Fitting a minibinder to an Acinetobacter SMI1/KNR4 family protein

This site on an SMI1/KNR4 family protein from Acinetobacter mixes aromatic and other nonpolar side chains with loops rich in acidic residues. A binder has to cover the oily surfaces while leaving nearby charges and backbone groups with partners or access to water. All structures and binding changes described here are computed, and none has been checked by experiment.

Target sequence: MTDFVKELSACRVEGTQLPFYPEKVQGYTEQEVELIAKNLNLDIHGKFRDFLLQIGKCSGGLLLSDEFYMYDYRCEKDFFINYQKNIQEDDYMFDNQGKLDPVGKKIFFLSCEYETYLYYLFTSEQDNYVWFLDSAESAIWEKTNMTLLDYLKNYVFEKTKRNRFIDFDLTEEQINRSITGRLL

Starting minibinder: MRLFDFVREIVKKLPPEIAERLEETVNRFPDRLDEDGKTDEELKKIAKRQAHIVVKMFGYKPKEFGL

Folding the sequences together gives this model.
Amino acid sequence: MTDFVKELSACRVEGTQLPFYPEKVQGYTEQEVELIAKNLNLDIHGKFRDFLLQIGKCSGGLLLSDEFYMYDYRCEKDFFINYQKNIQEDDYMFDNQGKLDPVGKKIFFLSCEYETYLYYLFTSEQDNYVWFLDSAESAIWEKTNMTLLDYLKNYVFEKTKRNRFIDFDLTEEQINRSITGRLL
Amino acid sequence: MRLFDFVREIVKKLPPEIAERLEETVNRFPDRLDEDGKTDEELKKIAKRQAHIVVKMFGYKPKEFGL
């Protein structure tokens, strides 16, 4: 079983100003993961399941940023849940040429970087490779060479390398919101 | 920017809080968007795509606003 807490903690660059609270890290229970899968129509298995069981309920700051909407960063509690439920609407801006069927792929919205780079997991797939969509360009889906773990490790390294990423004025409440998972 | 013209037409159909979020998102589009290399139809599609994303984030279906 992949140890996401250990692997991601090891990617934090020494001297980073980004806070990390290891004692706050919390996964969902197995029952909660089953409820998430049912409520959001997802096939939760493999490394994605390990991720949710280990840090899904609270990342402790391993993913402290505004890119992982599943953690309640800027929005009301149900903001991500509403988007995740609506993502399968047939009239939205996936590639309409029939190359991929996001409803049939049981997609999970992983992150949005630079306002337009959208990253997903296709939970119907047996692997946990990350898929990419540039929403400001062609909206053509691209399977990356990164597993979920690969993507997250690079993310943690790059974000902790940049000591100026975090807003120094973040309140304790804003930090707590940014580490709390909202899949339930 | 021509993209903003298309976004302005869309936001007329949206509640104020959703309209504000859509405009904020498009204002943050990265420099890599080559507007000159795109037709008006391509830019309209980009504007509509962003509107669909934002509307769904607020828990609505785009069809509720004629999108």

The binder has 67 residues, and every residue named here with a higher number belongs to the target. The binder's third helix makes most of the starting contacts, helped by its second helix and by loops. Each step modifies the current lead, the best design so far.

Q: Is K61D predicted to be beneficial, detrimental or neutral?

A: Neutral, with some doubt. In a binder loop, Lys61 forms a salt bridge with the target's Glu89. Aspartate reverses the charge, but the variant cannot be placed reliably on the target, so contacts cannot explain the result. The starting design remains the lead.

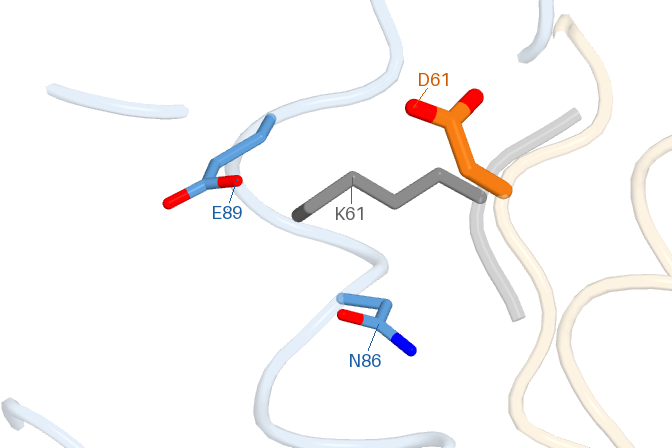
K61D beside target Asn86 and Glu89, with the old side chain in gray, the new one in orange and target residues in blue. Here and below, any dashes link polar atoms that lie close in one sampled model; a bond that most other predictions lack is treated as absent in the text.

Q: True or false: the K56M variant is predicted to bind less tightly than the current lead.

A: False; it is predicted to bind more tightly. On the third helix, Lys56 lies against the target's Tyr83 and Asn86, with a backbone hydrogen bond to the latter. Methionine keeps these contacts and also reaches Ile87 and Asp90. A flexible, uncharged chain probably suits this partly nonpolar patch better. K56M is carried forward.

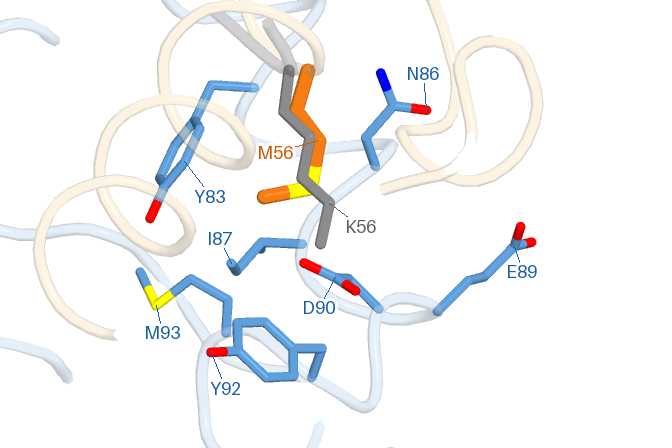
K56M with target Tyr83, Asn86, Ile87 and Asp90.

Q: Do I46V and R49K together give a better, worse or equivalent predicted binder?

A: Equivalent. On the third helix, shortening Ile46 to valine exchanges contact with the target's Ala136 for a graze of Ser135. Lys49 loses arginine's hydrogen bonds to the backbone of Ser135 and Glu137 but finds others at Asp95 and Ala139, which may compensate. Neither substitution is kept.

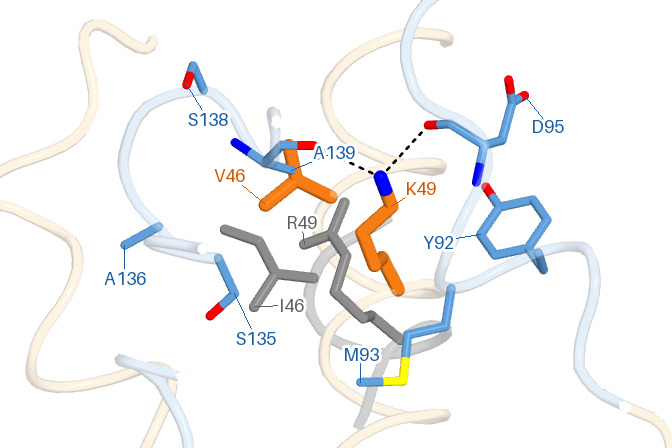
I46V and R49K with target Met93, Asp95, Ser135, Ala136 and Ala139.

Q: Which label fits L33W with K48R: beneficial, detrimental or neutral?

A: Beneficial, by a large predicted margin. The binder's loop residue Leu33 only brushes the target's Ala136, whereas tryptophan rests on both Ala136 and Thr116. On the third helix, Arg48 lies against Tyr92 as lysine did. The broad indole ring is a plausible source of the gain, though this step does not separate the substitutions. Both join the lead.

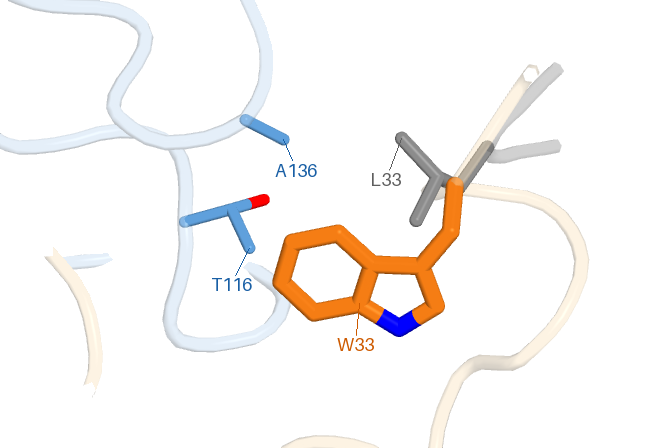
L33W with target Thr116 and Ala136.

Q: True or false: M56L weakens predicted binding relative to the current lead.

A: True. Leucine touches the same target residues as methionine and adds Met93, but the backbone hydrogen bond to Asn86 disappears, as does contact between the binder's Ile53 and Tyr83. The branched side chain may shift the helix, suggesting that nonpolar character alone is not enough here. Met56 stays.

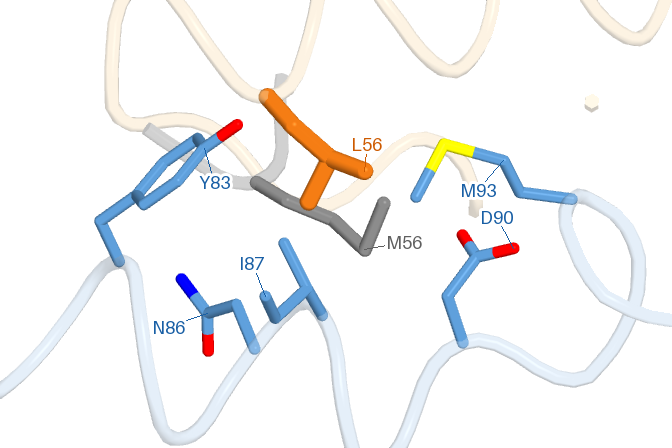
M56L with target Tyr83, Asn86, Ile87, Asp90 and Met93.

Q: How does W33I with M57F compare: better binder, worse binder or equivalent?

A: A far worse binder, as modelled. Ile33 retains contact with the target's Ala136 but loses Thr116. On the third helix, Phe57 keeps methionine's contacts with Tyr69 and Phe79 but loses Tyr83 and a backbone hydrogen bond to Asn82. Both loop and helix appear less well seated, and either substitution could be responsible. The lead is unchanged.

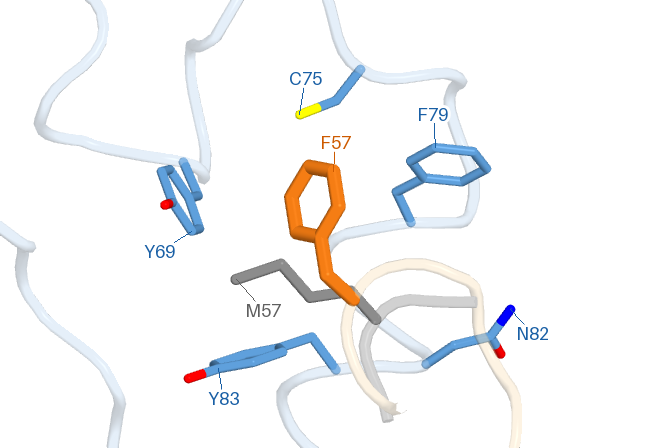
M57F with target Tyr69, Phe79, Asn82 and Tyr83.

Q: Is Q50F beneficial, detrimental or neutral?

A: Detrimental, with a large predicted loss. Gln50, on the third helix, hydrogen bonds to the target's Ser135, including its backbone. Phenylalanine leans on Thr116 but cannot make those bonds, and the binder's neighboring Arg49 loses its hold on Glu137 and Ala139. Nonpolar contact seems a poor replacement for this polar network, and Gln50 is retained.

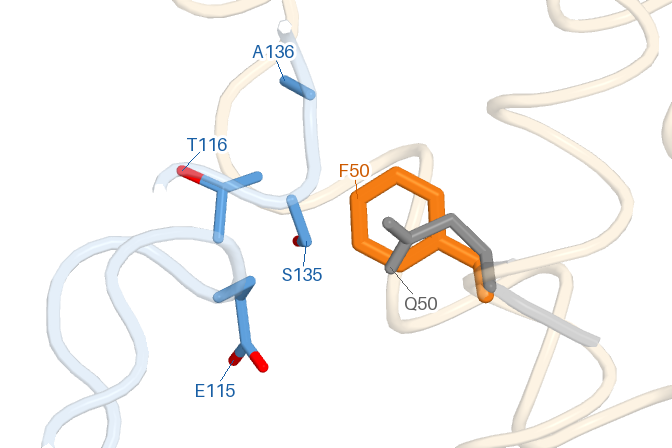
Q50F with target Glu115, Thr116, Ser135 and Ala136.

Q: True or false: the variant with R32K and K45F is expected to bind less tightly than the current lead.

A: True, and by a wide margin. From a binder loop, Arg32 touches the target's Tyr114 and Tyr117, hydrogen bonds to Thr116 and forms a salt bridge with Asp134. Lysine has the same charge but makes no lasting contact, which hints that arginine's reach and flat guanidinium group matter. On the third helix, Phe45 exchanges a backbone hydrogen bond to Tyr92 for packing against Tyr92 and Ala139, and may share the blame. Neither is kept.

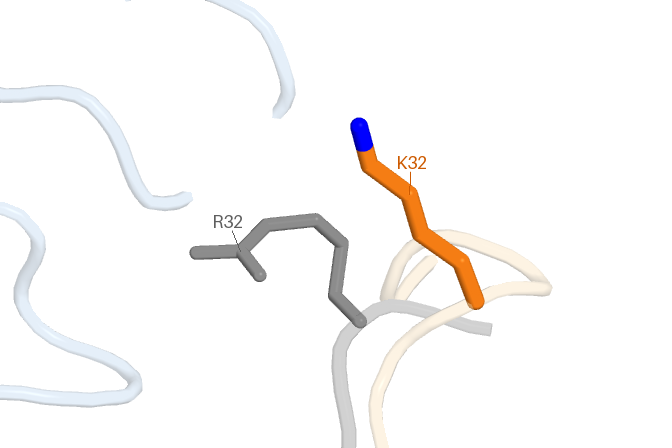
R32K, with the old binder laid onto the new pose and no target residue near enough to draw.

Q: Does M57H with K63T make a better, worse or equivalent binder?

A: A much worse one, by prediction. His57 hydrogen bonds to the target's Tyr69 and touches Glu115, but leaves Phe79 and Tyr83. In the binder's terminal loop, Thr63 loses lysine's salt bridge to Asp91. A polar ring may cover the aromatic patch poorly, although the lost charge pair could also contribute. Both are discarded.

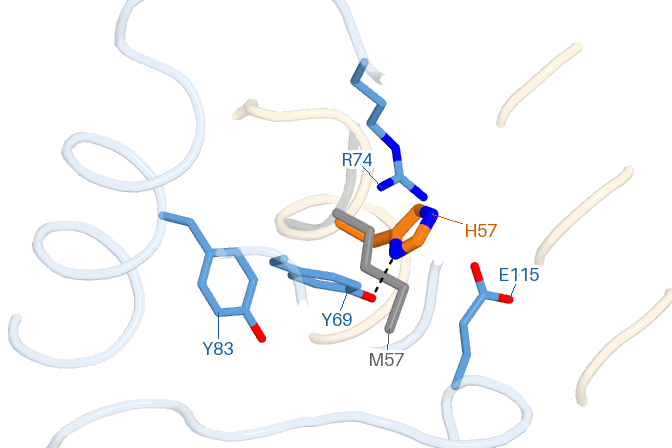
M57H with target Tyr69, Arg74, Tyr83 and Glu115, the old binder laid onto the new pose.

Q: Which label suits K38Y with P62K: beneficial, detrimental or neutral?

A: Strongly detrimental, in the prediction. In the lead's loops, Lys38 pairs with the target's Glu137 and Pro62 grazes Asp90. Removing a salt bridge and a rigid proline could both be costly, but the variant's placement is too uncertain to support a structural explanation. The lead stands.

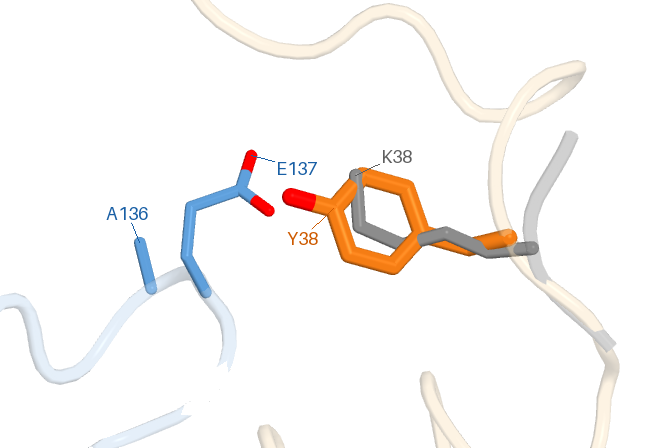
K38Y with target Ala136 and Glu137, the variant laid onto the earlier design's pose.

Q: True or false: R32V with K38N loosens predicted binding.

A: True, greatly. Val32 still touches the target's Tyr114, Thr116 and Tyr117, but cannot supply arginine's hydrogen bond or its salt bridge to Asp134. Asn38 gives up the pairing with Glu137 and finds no stable partner. Losing positive charge beside these acidic residues probably hurts, though each substitution's share is unknown. Neither is carried forward.

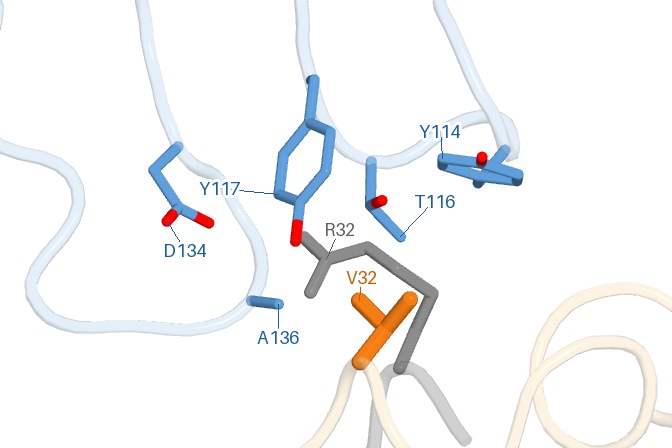
R32V with target Tyr114, Thr116, Tyr117 and Asp134.

Q: Is the variant with K38T and P62R a better, worse or equivalent binder?

A: Far worse, as computed. Threonine cannot replace the binder's salt bridge to Glu137, and arginine removes proline's restraint on the loop. No dependable arrangement of the complex emerges, so the new contacts are unknown. Since positions 38 and 62 again change together, their effects remain entangled. The lead keeps Lys38 and Pro62.

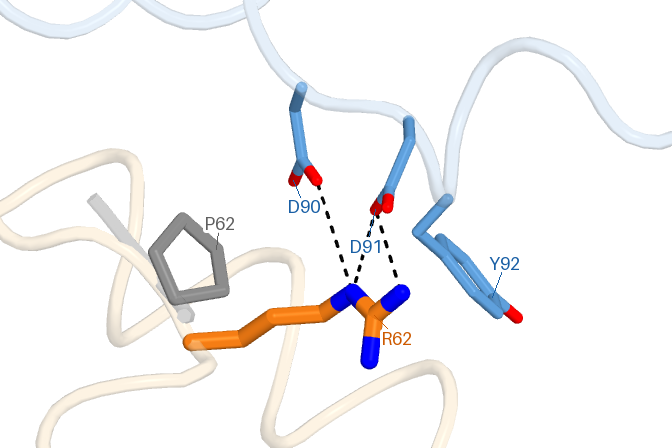
P62R with target Asp90, Asp91 and Tyr92.

Q: Are R49L and I53V together beneficial, detrimental or neutral?

A: Detrimental to predicted binding. Leu49 stays against the target's Ser135 and Ala139 but loses Met93 and arginine's hydrogen bonds to the target backbone. One helical turn along, the shorter Val53 keeps Met93 but no longer reaches Tyr83. Lost hydrogen bonding, reduced packing or both may account for the decline. Neither substitution is adopted.

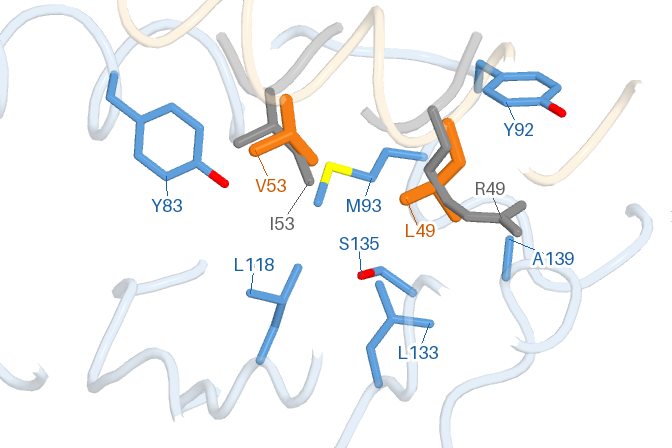
R49L and I53V with target Tyr83, Met93, Ser135 and Ala139.

Q: True or false: the variant with R21K and M56H is modelled to bind less tightly than the current lead.

A: False; predicted binding is roughly equal. On the second helix, Arg21 sits near the target's similarly charged Arg74, whereas lysine forms a salt bridge with Glu115. His56 preserves methionine's packing and hydrogen bonds to Asp90, but loses the backbone bond to Asn86. The binder's Lys38 also lets go of Glu137. Gains and losses may cancel, and the lead does not change.

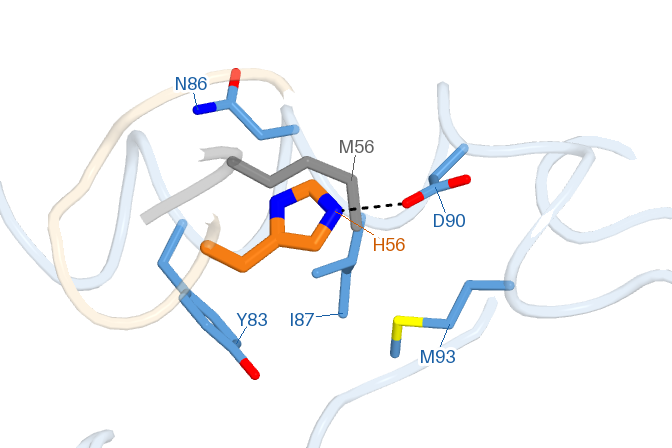
M56H with target Tyr83, Asn86, Ile87 and Asp90.

Q: How does R21Y with M57F compare: better binder, worse binder or equivalent?

A: A better binder, by prediction. Tyr21 replaces the likely repulsion from the target's Arg74 with hydrogen bonds to Arg74 and Glu115, and lies against Phe79. Phe57 keeps methionine's contacts and extends to Phe109 and Glu115. The rings plausibly complement the target's aromatic cluster. M57F also appears in the much poorer variant with W33I, so its own contribution is unsettled. R21Y and M57F both enter the lead.

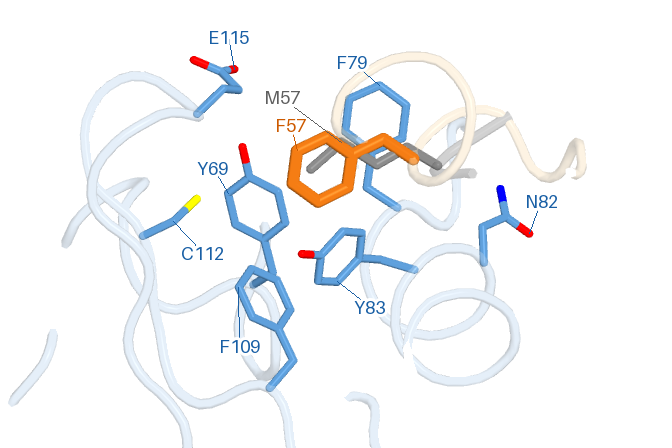
M57F with target Tyr69, Phe79, Asn82, Tyr83, Phe109 and Glu115.

Q: Which label fits F58Y: beneficial, detrimental or neutral?

A: Neutral, as modelled. Either ring at this third-helix position rests on the target's Phe79, and the added hydroxyl gains no partner. The binder's Tyr21 loses its hydrogen bond to Arg74 with little apparent cost. Phe58 stays.

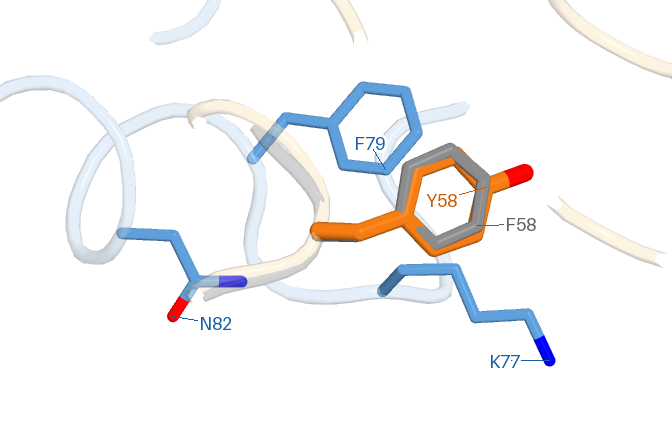
F58Y with target Lys77, Phe79 and Asn82.

Q: True or false: the W33I variant is predicted to bind less tightly than the current lead.

A: True. Tryptophan covers the target's Thr116 and Ala136, while isoleucine only skims Ala136 and Glu137. Made alone, this substitution supports the inference that the binder's loop needs a large side chain to reach across this surface. Trp33 is retained.

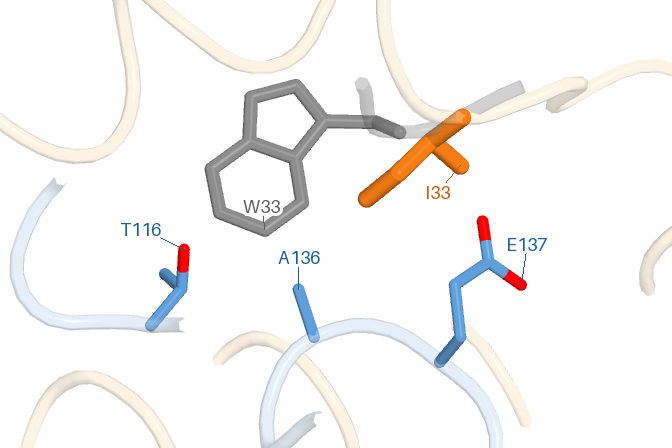
W33I with target Thr116, Ala136 and Glu137.

The best design overall carries R21Y, L33W, K48R, K56M and M57F. It is predicted to bind far better than the starting design, and its interface is modelled with confidence.

Final sequence: MRLFDFVREIVKKLPPEIAEYLEETVNRFPDRWDEDGKTDEELKKIARRQAHIVVMFFGYKPKEFGL

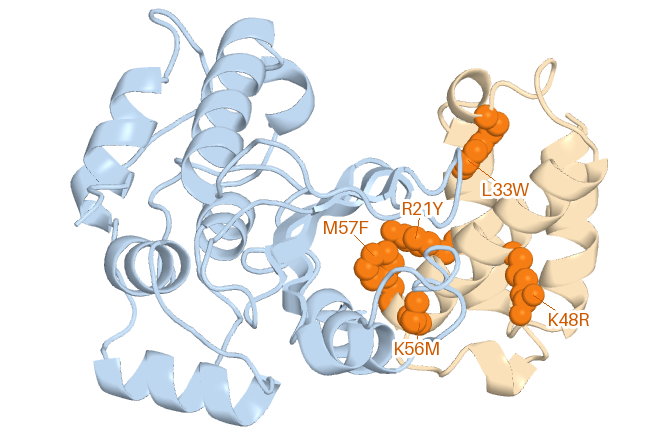
The whole final complex, with the target in pale blue, the binder in pale orange and side chains that differ from the start as orange spheres.

The predictions favor a binder whose third helix combines nonpolar packing with hydrogen bonding. Ile53, flexible Met56 and Phe57 cover the target around Tyr83, while Tyr21 on the second helix adds a ring and a hydroxyl beside Phe79 and Arg74. Tyr21 and Phe57 are supported as a pair. Toward the target's Ser135 loop, the preference is for hydrogen-bonding glutamine at position 50 and a long, basic side chain at 49. In paired substitutions, lysine at 49 and histidine at 56 appear tolerable.

In the binder's loops, the predictions favor broad tryptophan at 33 and arginine at 32. They also lean toward keeping Lys38, although its salt bridge is not always needed, and positions 32 and 38 are never changed alone. The clearest things to avoid are phenylalanine at 50, leucine at 56 and a smaller aliphatic residue at 33. Combinations that strip positive charge from positions 32, 38, 49 or 63, which face the target's acidic loops, are also predicted to weaken binding.